# Changing a nanobody against a PilZ domain-containing protein

The target is a PilZ domain-containing protein from Geobacteraceae.

Target sequence: MQEKRSFSRVGFRVSALVQSEDVVLKGEVRDLSLHGLYLETDQQIPIGAPVEVTIYLTDTEDPVVINVSGSVARSMPGGIGCIFEKMDVESFAHLRSVISYQGGDESKVMAEFAAFAAAKSHHV

Starting nanobody binder, numbered sequentially along the chain: QVQLQESGGGLVQPGSSLRLSCAASGFSLSDHYLHWVRQAPGKGPEWVSSINVGRGTTNYATSVKGRFSISRDNPSKTLYLQMNSLRPEDSAVYYCARLYIDLTGPSPILRIYRGQGTQVTVSS

A model of the two together, with the target as the first chain:
Amino acid sequence: MQEKRSFSRVGFRVSALVQSEDVVLKGEVRDLSLHGLYLETDQQIPIGAPVEVTIYLTDTEDPVVINVSGSVARSMPGGIGCIFEKMDVESFAHLRSVISYQGGDESKVMAEFAAFAAAKSHHV
Amino acid sequence: QVQLQESGGGLVQPGSSLRLSCAASGFSLSDHYLHWVRQAPGKGPEWVSSINVGRGTTNYATSVKGRFSISRDNPSKTLYLQMNSLRPEDSAVYYCARLYIDLTGPSPILRIYRGQGTQVTVSS
């Protein structure tokens, strides 16, 4: 099995905040995919606990971020693994771009939005 | 369970103003965006505007920039669209919508929640 299928680093360091109830963890993202991440941290959160994750894609005053809801799937002495469950479309476009190394076009994303919002079937 | 209900549509003359309202429930800050989408008879859907619920950042389709204004009132969970200088081409059913990417299944699924819409007719 190839480890690189989930994510490789994209030329800069990626950090994240993970919030579970009153606990906020910050750490460096080691693995990132469309379905989850692994965060290096010396703290632990129970497996199954719901989390709110903010991933910082740029290191600027107004960074590009990904916001995602999920849960803890792994908890180990060196870090925690989170599975993503729900994110807004803008965050997903950013994540997909990072994973595929392809830029997103916000106008096209919004046009696809409109098509899906008006669709009778709403096959999601 | 997001529930959305639009109101405030009507029949008006060109150049008039209308304010649409959307009562929203069941959404969370992790979704981040609410949207207005419109659909005229016999035409495909058109995205109109979006607002980030937490930050207040707004975006507009080129066709409505400078004429329409999106806003929200978080305590009352109400989304607004102020429409000024209305034109016949603005005639449509207007929907407020919540869209997010559901990652809990084997592939990403766009979830679309909208109300039944409110009719806006601009006619001389």
């Amino acid at each position: 099995m190839q480890e690189k299928r989930s994510f490789s680093r994209v030329g800069f360091r990626v950090s994240a905040l993970v919030q579970s109830e009153d606990v906020v963890l910050k750490g460096e993202v080691r693995d990132l995919s469309l379905h989850g991440l692994y965060l290096e941290t010396d703290q632990q959160i129970p497996i199954g606990a719901p989390v709110e994750v903010t991933i910082y894609l740029t290191d600027t005053e107004d960074p590009v971020v990904i916001n995602v809801s999920g849960s803890v799937a792994r908890s180990m002495p060196g870090g925690i693994g989170c599975i993503f469950e729900k994110m807004d479309v803008e965050s997903f476009a950013h994540l997909r771009s990072v994973i595929s190394y392809q830029g997103g076009d916000e106008s096209k994303v919004m046009a696809e939005f409109a098509a899906f919002a008006a669709a009778k079937s709403h096959h999601v | 369970q997001v529930q959305l209900q639009e109101s405030g549509g009507g029949l008006v003359q060109p150049g008039s103003s209308l304010r649409l309202s959307c009562a929203a429930s069941g959404f969370s800050l992790s979704d981040h965006y609410l949207h207005w989408v419109r659909q005229a008879p016999g035409k495909g859907p058109e995205w109109v505007s979006s607002i980030n619920v937490g930050r207040g950042t707004t975006n507009y389709a080129t066709s409505v920039k400078g004429r329409f204004s999106i806003s929200r009132d978080n305590p009352s969970k109400t989304l607004y669209l102020q429409m000024n200088s209305l034109r016949p081409e603005d005639s449509a059913v207007y929907y407020c919508a919540r869209l997010y990417i559901d990652l809990t299944g084997p592939s990403p699924i766009l979830r679309i929640y909208r109300g039944q819409g409110t009719q806006v007719t601009v006619s001389s």

Every structure and binding outcome here comes from prediction, and none has been measured.

## R98D

Is R98D a good idea or a bad idea for binding? Neither, really: predicted binding holds steady.

The change reverses a charge in the binder's CDR3 loop. Neither the starting design nor the mutant can be placed reliably on the target, so there are no contacts to interpret. The starting design remains the parent sequence.

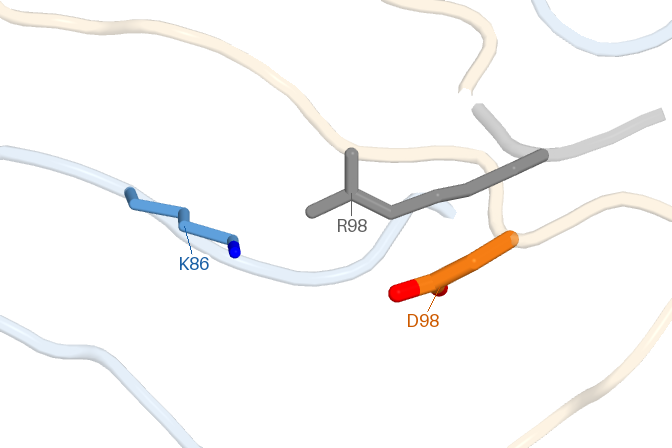
R98D is shown with target K86, with the old side chain in gray, the new one in orange and the target in blue. These views use one predicted model apiece and draw its polar contacts as dashes; some don't hold up in repeat predictions, and the text doesn't count them.

## L99F/L110F

How would you rate L99F/L110F as a modification to the binder? Most likely harmful, according to the prediction.

Two CDR3 leucines become larger, aromatic phenylalanines. The binding arrangement is uncertain before and after, so contacts cannot explain the decline. Both leucines stay.

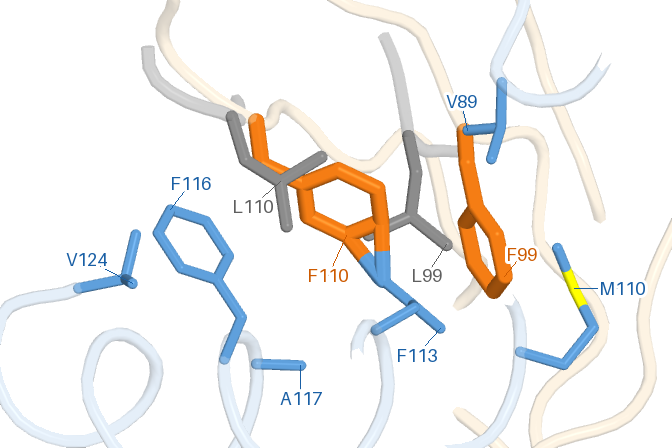
L99F/L110F is shown with target V89, M110, F113, F116, A117 and V124.

## I101V

Does I101V leave the binder's affinity intact? Yes, predicted affinity is about the same.

Valine keeps the branched, hydrophobic character of this CDR3 residue with one carbon fewer. The binder still finds no convincing position on the target, and the change is not adopted here.

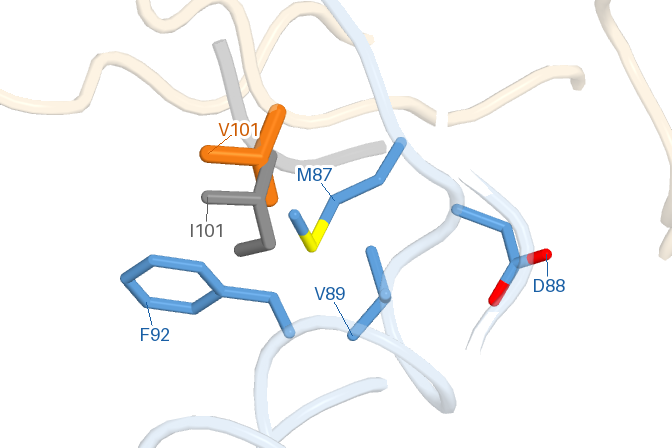
I101V is shown with target M87, D88, V89 and F92.

## Y100F/R111L

What does Y100F/R111L do to affinity for the target? It raises predicted affinity by a large margin.

The binder now takes a well-defined position. In CDR3, F100 lies against target K86, M87 and D88, while L111 grazes target K86 and H122. Removing the tyrosine hydroxyl may let the ring fit without burying a polar group, and removing the arginine may relieve repulsion from target K86. Neither change is tested alone, so the credit belongs to the pair. This mutant becomes the parent sequence.

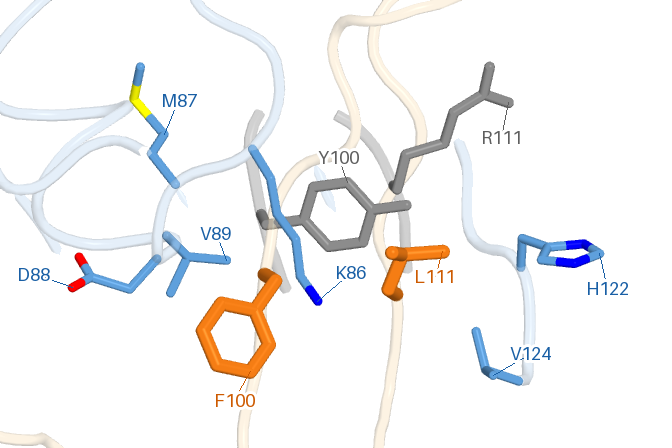
Y100F/R111L is shown with target K86, M87, D88, V89, H122 and V124.

## L99M/F100K

Does the L99M/F100K mutant bind less or more avidly than the parent sequence? Less avidly, the prediction says.

In the parent's CDR3, L99 forms a backbone hydrogen bond with target V89 and rests against target V89 and F113. M99 keeps only the F113 contact. Binder K100 merely brushes target M87, D88 and V89, and binder Y113 loses its hydrogen bond to target K86. A flexible, positive lysine is plausibly a poor substitute for a ring beside K86, though the methionine may share the blame. Neither is kept.

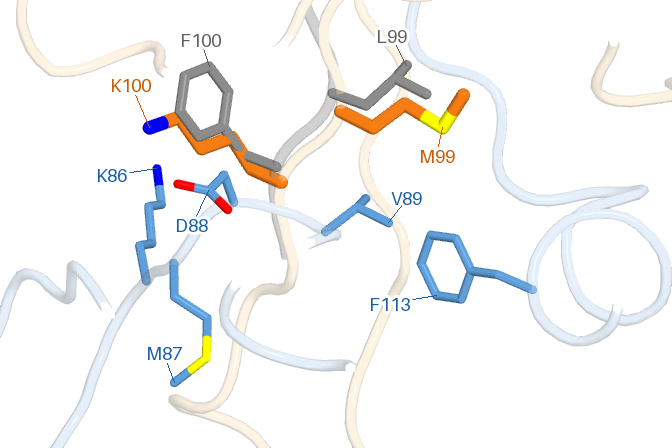
L99M/F100K is shown with target K86, M87, D88, V89 and F113.

## I101V with Y100F/R111L in place

If we make I101V in the current parent sequence, do we lose affinity? No, predicted affinity is kept.

Like isoleucine, valine forms a backbone hydrogen bond with target M87 and sits against the hydrophobic target residues V89 and F92, so the extra carbon seems dispensable. Hydrogen bonds from binder Y33 to target E106 and from binder R114 to target H123 disappear at no evident cost. The parent sequence stays as it is.

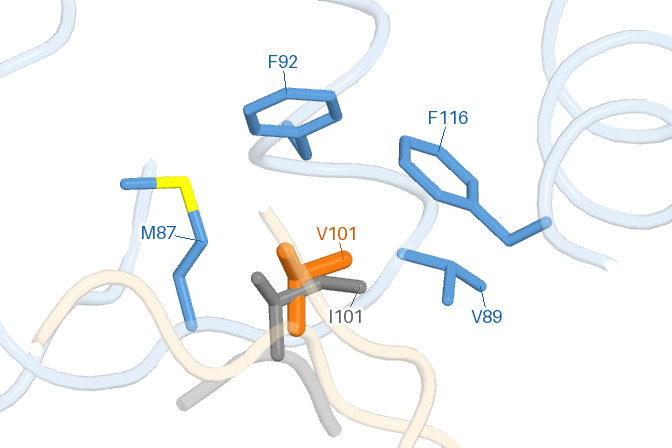
I101V is shown with target M87, V89, F92 and F116.

## T104R/L110H

Is T104R/L110H a good idea or a bad idea for binding? A bad idea, as modelled: binding drops.

Both positions lie in CDR3. R104 contacts target E85 as the threonine does, with no salt bridge despite the opposite charges. L110 rests on target F113, whereas the more polar H110 lies against target F116 and A117. The binder also loses the salt bridge from its R55 to target D62, and the hydrogen bonds from its Y33 and R114 to target E106 and H123, respectively. Giving up a hydrophobic contact may contribute, but the two changes cannot be separated. Both are discarded.

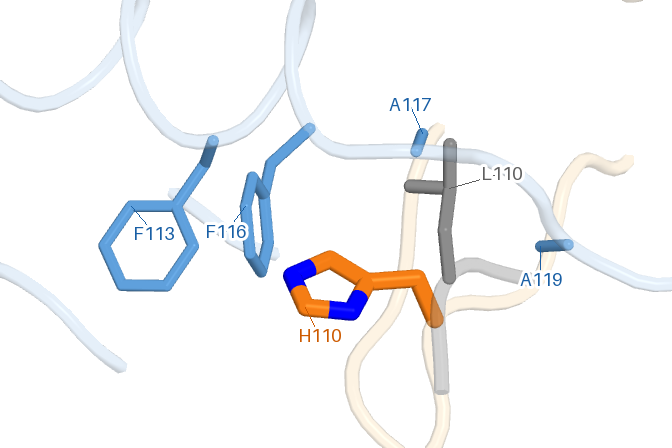
L110H is shown with target F113, F116, A117 and A119, with the old binder superimposed on the new pose.

## I109Q/I112Y

How does I109Q/I112Y rate as a modification? It is most likely harmful to predicted binding.

CDR3 position 109 has no consistent target contact as either isoleucine or glutamine. Binder I112 lightly meets target S121, H122 and H123, and Y112 gives up even that. The neighboring binder residues Y113 and R114 lose their respective hydrogen bonds to target K86 and H123. A bulky ring may unsettle this stretch, although the glutamine could also matter. The mutant is set aside.

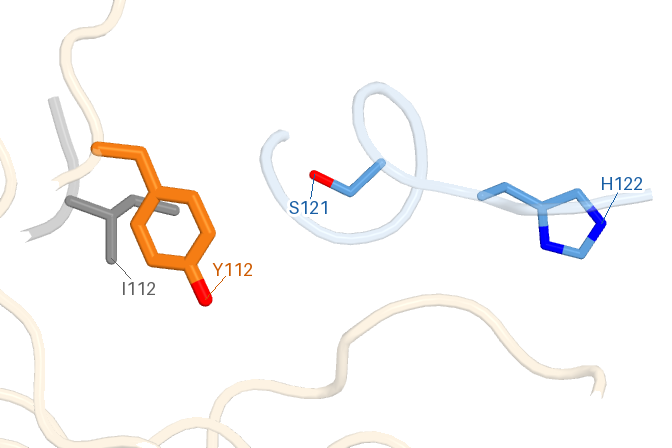
I112Y is shown with target S121 and H122.

## I112E

Does I112E leave affinity intact? Yes, computed affinity is essentially unchanged.

The glutamate settles against target H123, replacing isoleucine's glancing contacts with target S121 through H123. Binder R55 loses its salt bridge to target D62, and binder R114 its hydrogen bond to target H123. Position 112 apparently need not be hydrophobic, but the charge brings no net benefit, so I112 stays.

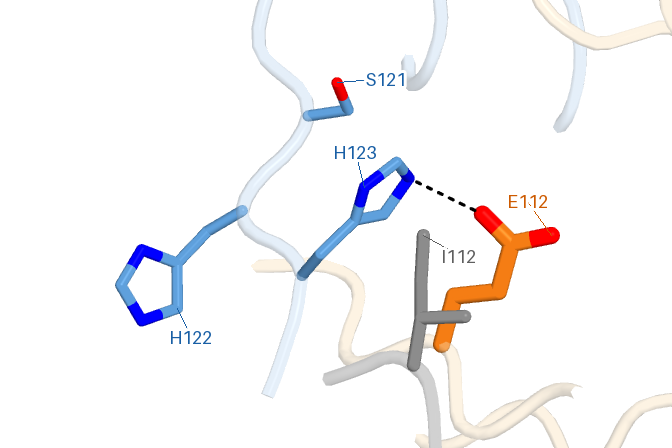
I112E is shown with target S121, H122 and H123.

## I101V/I109T

What does I101V/I109T do to the binder's affinity? It raises it, according to the prediction.

V101 preserves the backbone hydrogen bond with target M87 and the contacts with target V89 and F92. Where I109 has no lasting contact, the smaller, polar T109 just reaches target F116 and K120. Because I101V alone is neutral in this same parent sequence, the gain probably comes from the threonine, by itself or together with the valine. Such light contacts explain it only in part. Both changes join the parent sequence.

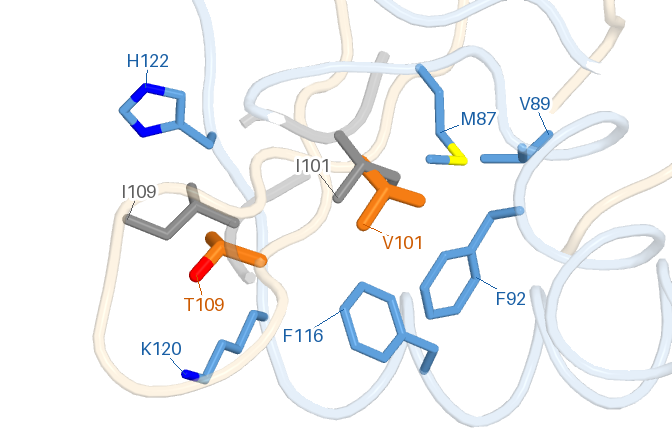
I101V/I109T is shown with target M87, V89, F92, F116, K120 and H122.

## Y33R/L103A

Would the Y33R/L103A mutant bind less or more avidly than the parent sequence? It is expected to bind less avidly.

In CDR1, R33 keeps tyrosine's contact with target E90 and adds salt bridges to target E90 and E106. In CDR3, A103 retains the backbone hydrogen bond with target E85 and contact with target F84, but lacks leucine's packing against target E85 and F92.

The whole binder also shifts. Its L4 and L110 gain contacts near the target's C-terminus, while its W47, N59 and L99 lose interactions with target F113, E106 and V89, respectively. Either change could be responsible, and new salt bridges clearly do not guarantee a better design. Neither change is carried forward.

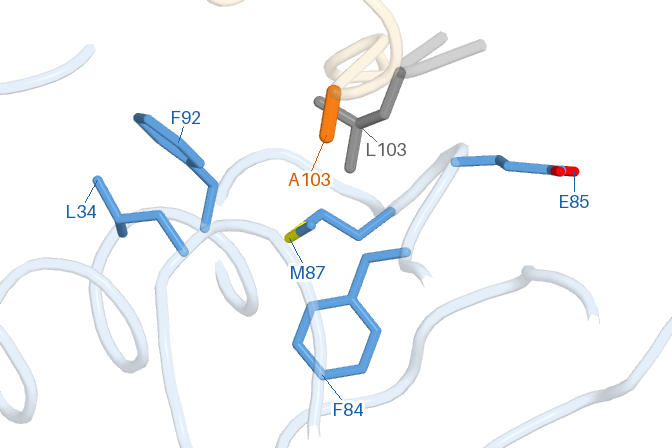
L103A is shown with target L34, F84, E85, M87 and F92.

## I112H/Y113W

If we make I112H/Y113W, do we lose affinity? Yes, predicted affinity falls sharply.

In the parent's CDR3, I112 skims target S121 through H123, while Y113 hydrogen-bonds to target K86 and leans on target V124. The mutant can no longer be placed reliably on the target. Tryptophan is bulkier than tyrosine and lacks its hydroxyl, and histidine again puts a ring at position 112. Either might disrupt the fit, but no dependable contacts remain to show which. The parent sequence is retained.

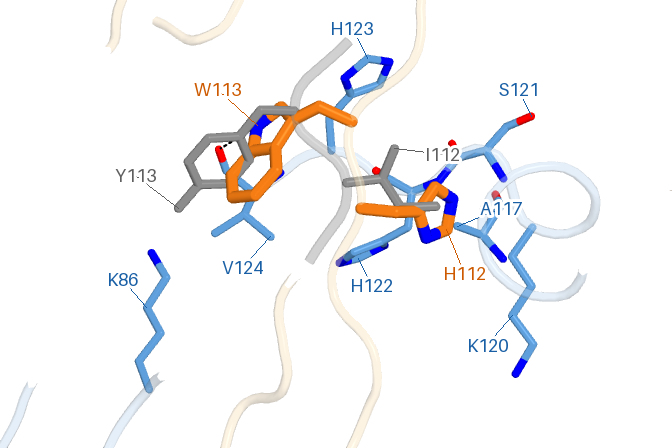
I112H/Y113W is shown with target K86, A117, K120, S121, H122, H123 and V124.

## S28T

Is S28T a good or a bad idea for binding? Neither, since modelled binding stays about level.

This CDR1 position makes no stable contact with the target as serine or threonine, which probably explains why an added methyl group matters little. Elsewhere, binder L103 gains contact with target M87, and binder P108 loses contact with target F116. S28 stays.

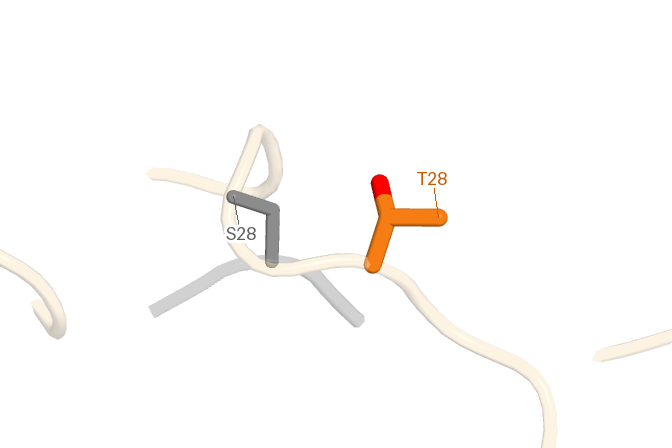
S28T is shown with no target residue near enough to be drawn.

## H32N

How would you rate the effect of H32N on binding? Most likely neutral, going by the prediction.

Neither histidine nor asparagine engages the target consistently from this CDR1 position, so exchanging one polar side chain for another seems to leave the interface alone. The change is not kept.

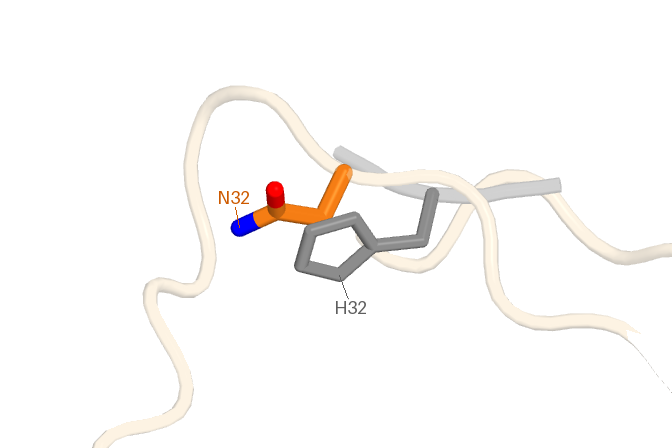
H32N is shown with no target residue within drawing range.

## Y33N

Does Y33N leave the binder's affinity where it is? No, predicted affinity actually increases.

Binder Y33 lies against target E90. The smaller asparagine keeps that contact and adds a hydrogen bond, its amide being a suitable donor for a carboxylate. Binder L4, H35 and W47 gain packing against target V124, M110 and S107, respectively, while binder N59 and L99 lose theirs against target E106 and F113. A short, neutral donor may let this face of the nanobody sit more snugly. Y33N joins the parent sequence.

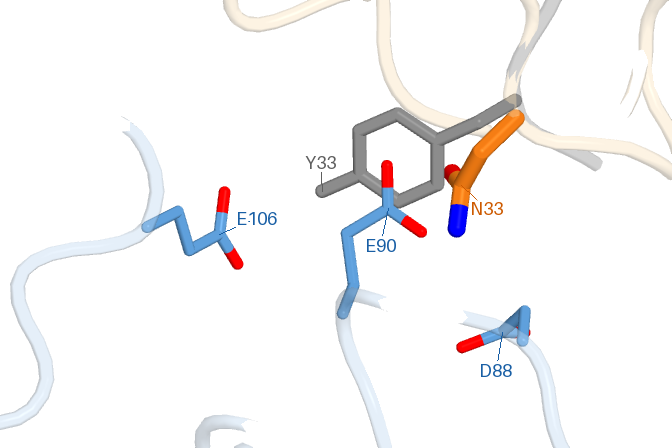
Y33N is shown with target D88, E90 and E106.

## F100P

What does F100P do to affinity for the target? It lowers the computed affinity.

Binder F100 spans target K86, M87 and D88, whereas proline reaches only K86. Binder N33 and H35 also trade their hydrogen bonds with target E90 for bonds with target D88. Together with the decline of the mutant carrying F100K, this suggests that a broad, nonpolar ring suits this target strand. Proline's constrained backbone may add to the cost. F100 stays.

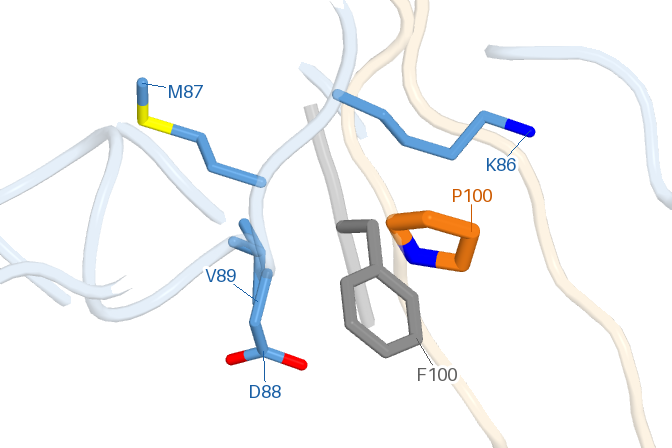
F100P is shown with target K86, M87, D88 and V89.

## R55D

Does the R55D mutant bind the target less or more avidly than the parent sequence? Less avidly, as predicted.

In CDR2, R55 forms a salt bridge with D62 in a target loop. Aspartate is shorter, carries the same charge as D62 and holds no regular contact with the target. Binder T109 and I112 also lose their respective contacts with target K120 and S121. Since the I112E mutant loses this bridge without a net penalty, charge repulsion or these other losses may matter as well as the missing bridge. R55 stays.

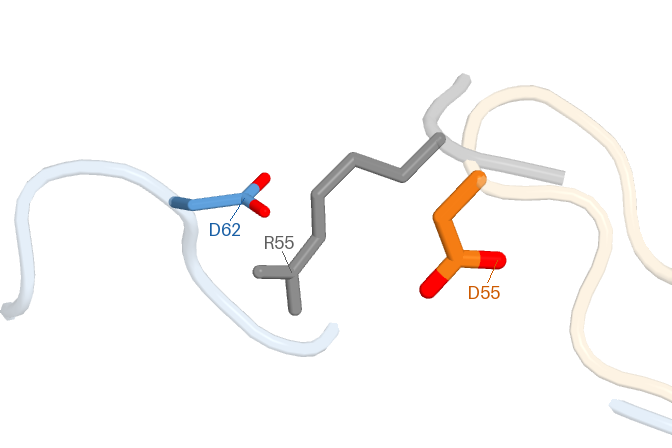
R55D is shown with target D62.

## Y33N/Y100F/I101V/I109T/R111L

The best design overall carries these five changes. It has a confidently modelled interface and is predicted to bind far better than the starting nanobody.

Final sequence: QVQLQESGGGLVQPGSSLRLSCAASGFSLSDHNLHWVRQAPGKGPEWVSSINVGRGTTNYATSVKGRFSISRDNPSKTLYLQMNSLRPEDSAVYYCARLFVDLTGPSPTLLIYRGQGTQVTVSS

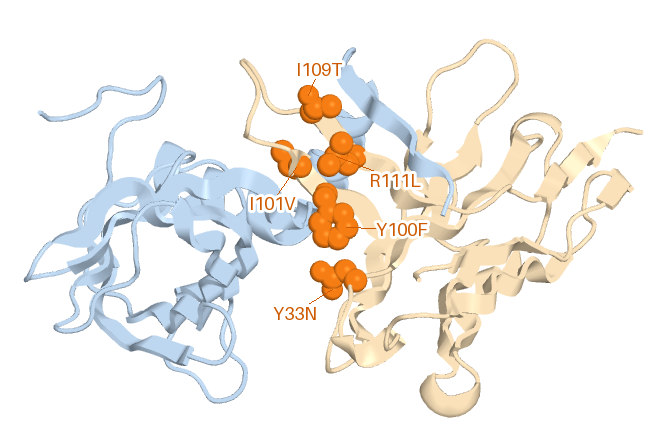
The whole final complex is shown with the target in pale blue, the binder in pale orange and the side chains that differ from the start as orange spheres.

## What this target wants from a binder

The predictions favor a CDR3 that pairs its backbone with two stretches of the target. Binder L99, V101 and L103 hydrogen-bond to target V89, M87 and E85, respectively. Binder L110, I112 and the adjoining framework residue R114 do likewise along target A118 through V124.

The favored side chains here are mostly nonpolar. Binder F100 and L111, introduced together, both meet target K86, to which binder Y113 adds a hydrogen bond. Valine or isoleucine at binder position 101 suits target V89 and F92, while binder L103 covers target F84 and F92, and binder L110 meets target F113. A small threonine is favored at binder position 109, at least alongside V101.

Outside CDR3, the predictions favor hydrogen-bond donors and a positive charge facing the target's acidic residues: binder N33 and H35 at target E90, binder N52 and N59 at target E106, and binder R55 at target D62. Conservative changes at binder positions 28 and 32 offer little.

The clearest things to avoid in the binder are proline at 100 and a negative charge at 55. Less certainly, because they are tested only in pairs, the predictions also disfavor lysine at 100, rings at 112, tryptophan at 113 and replacing the leucines at 99, 103 and 110.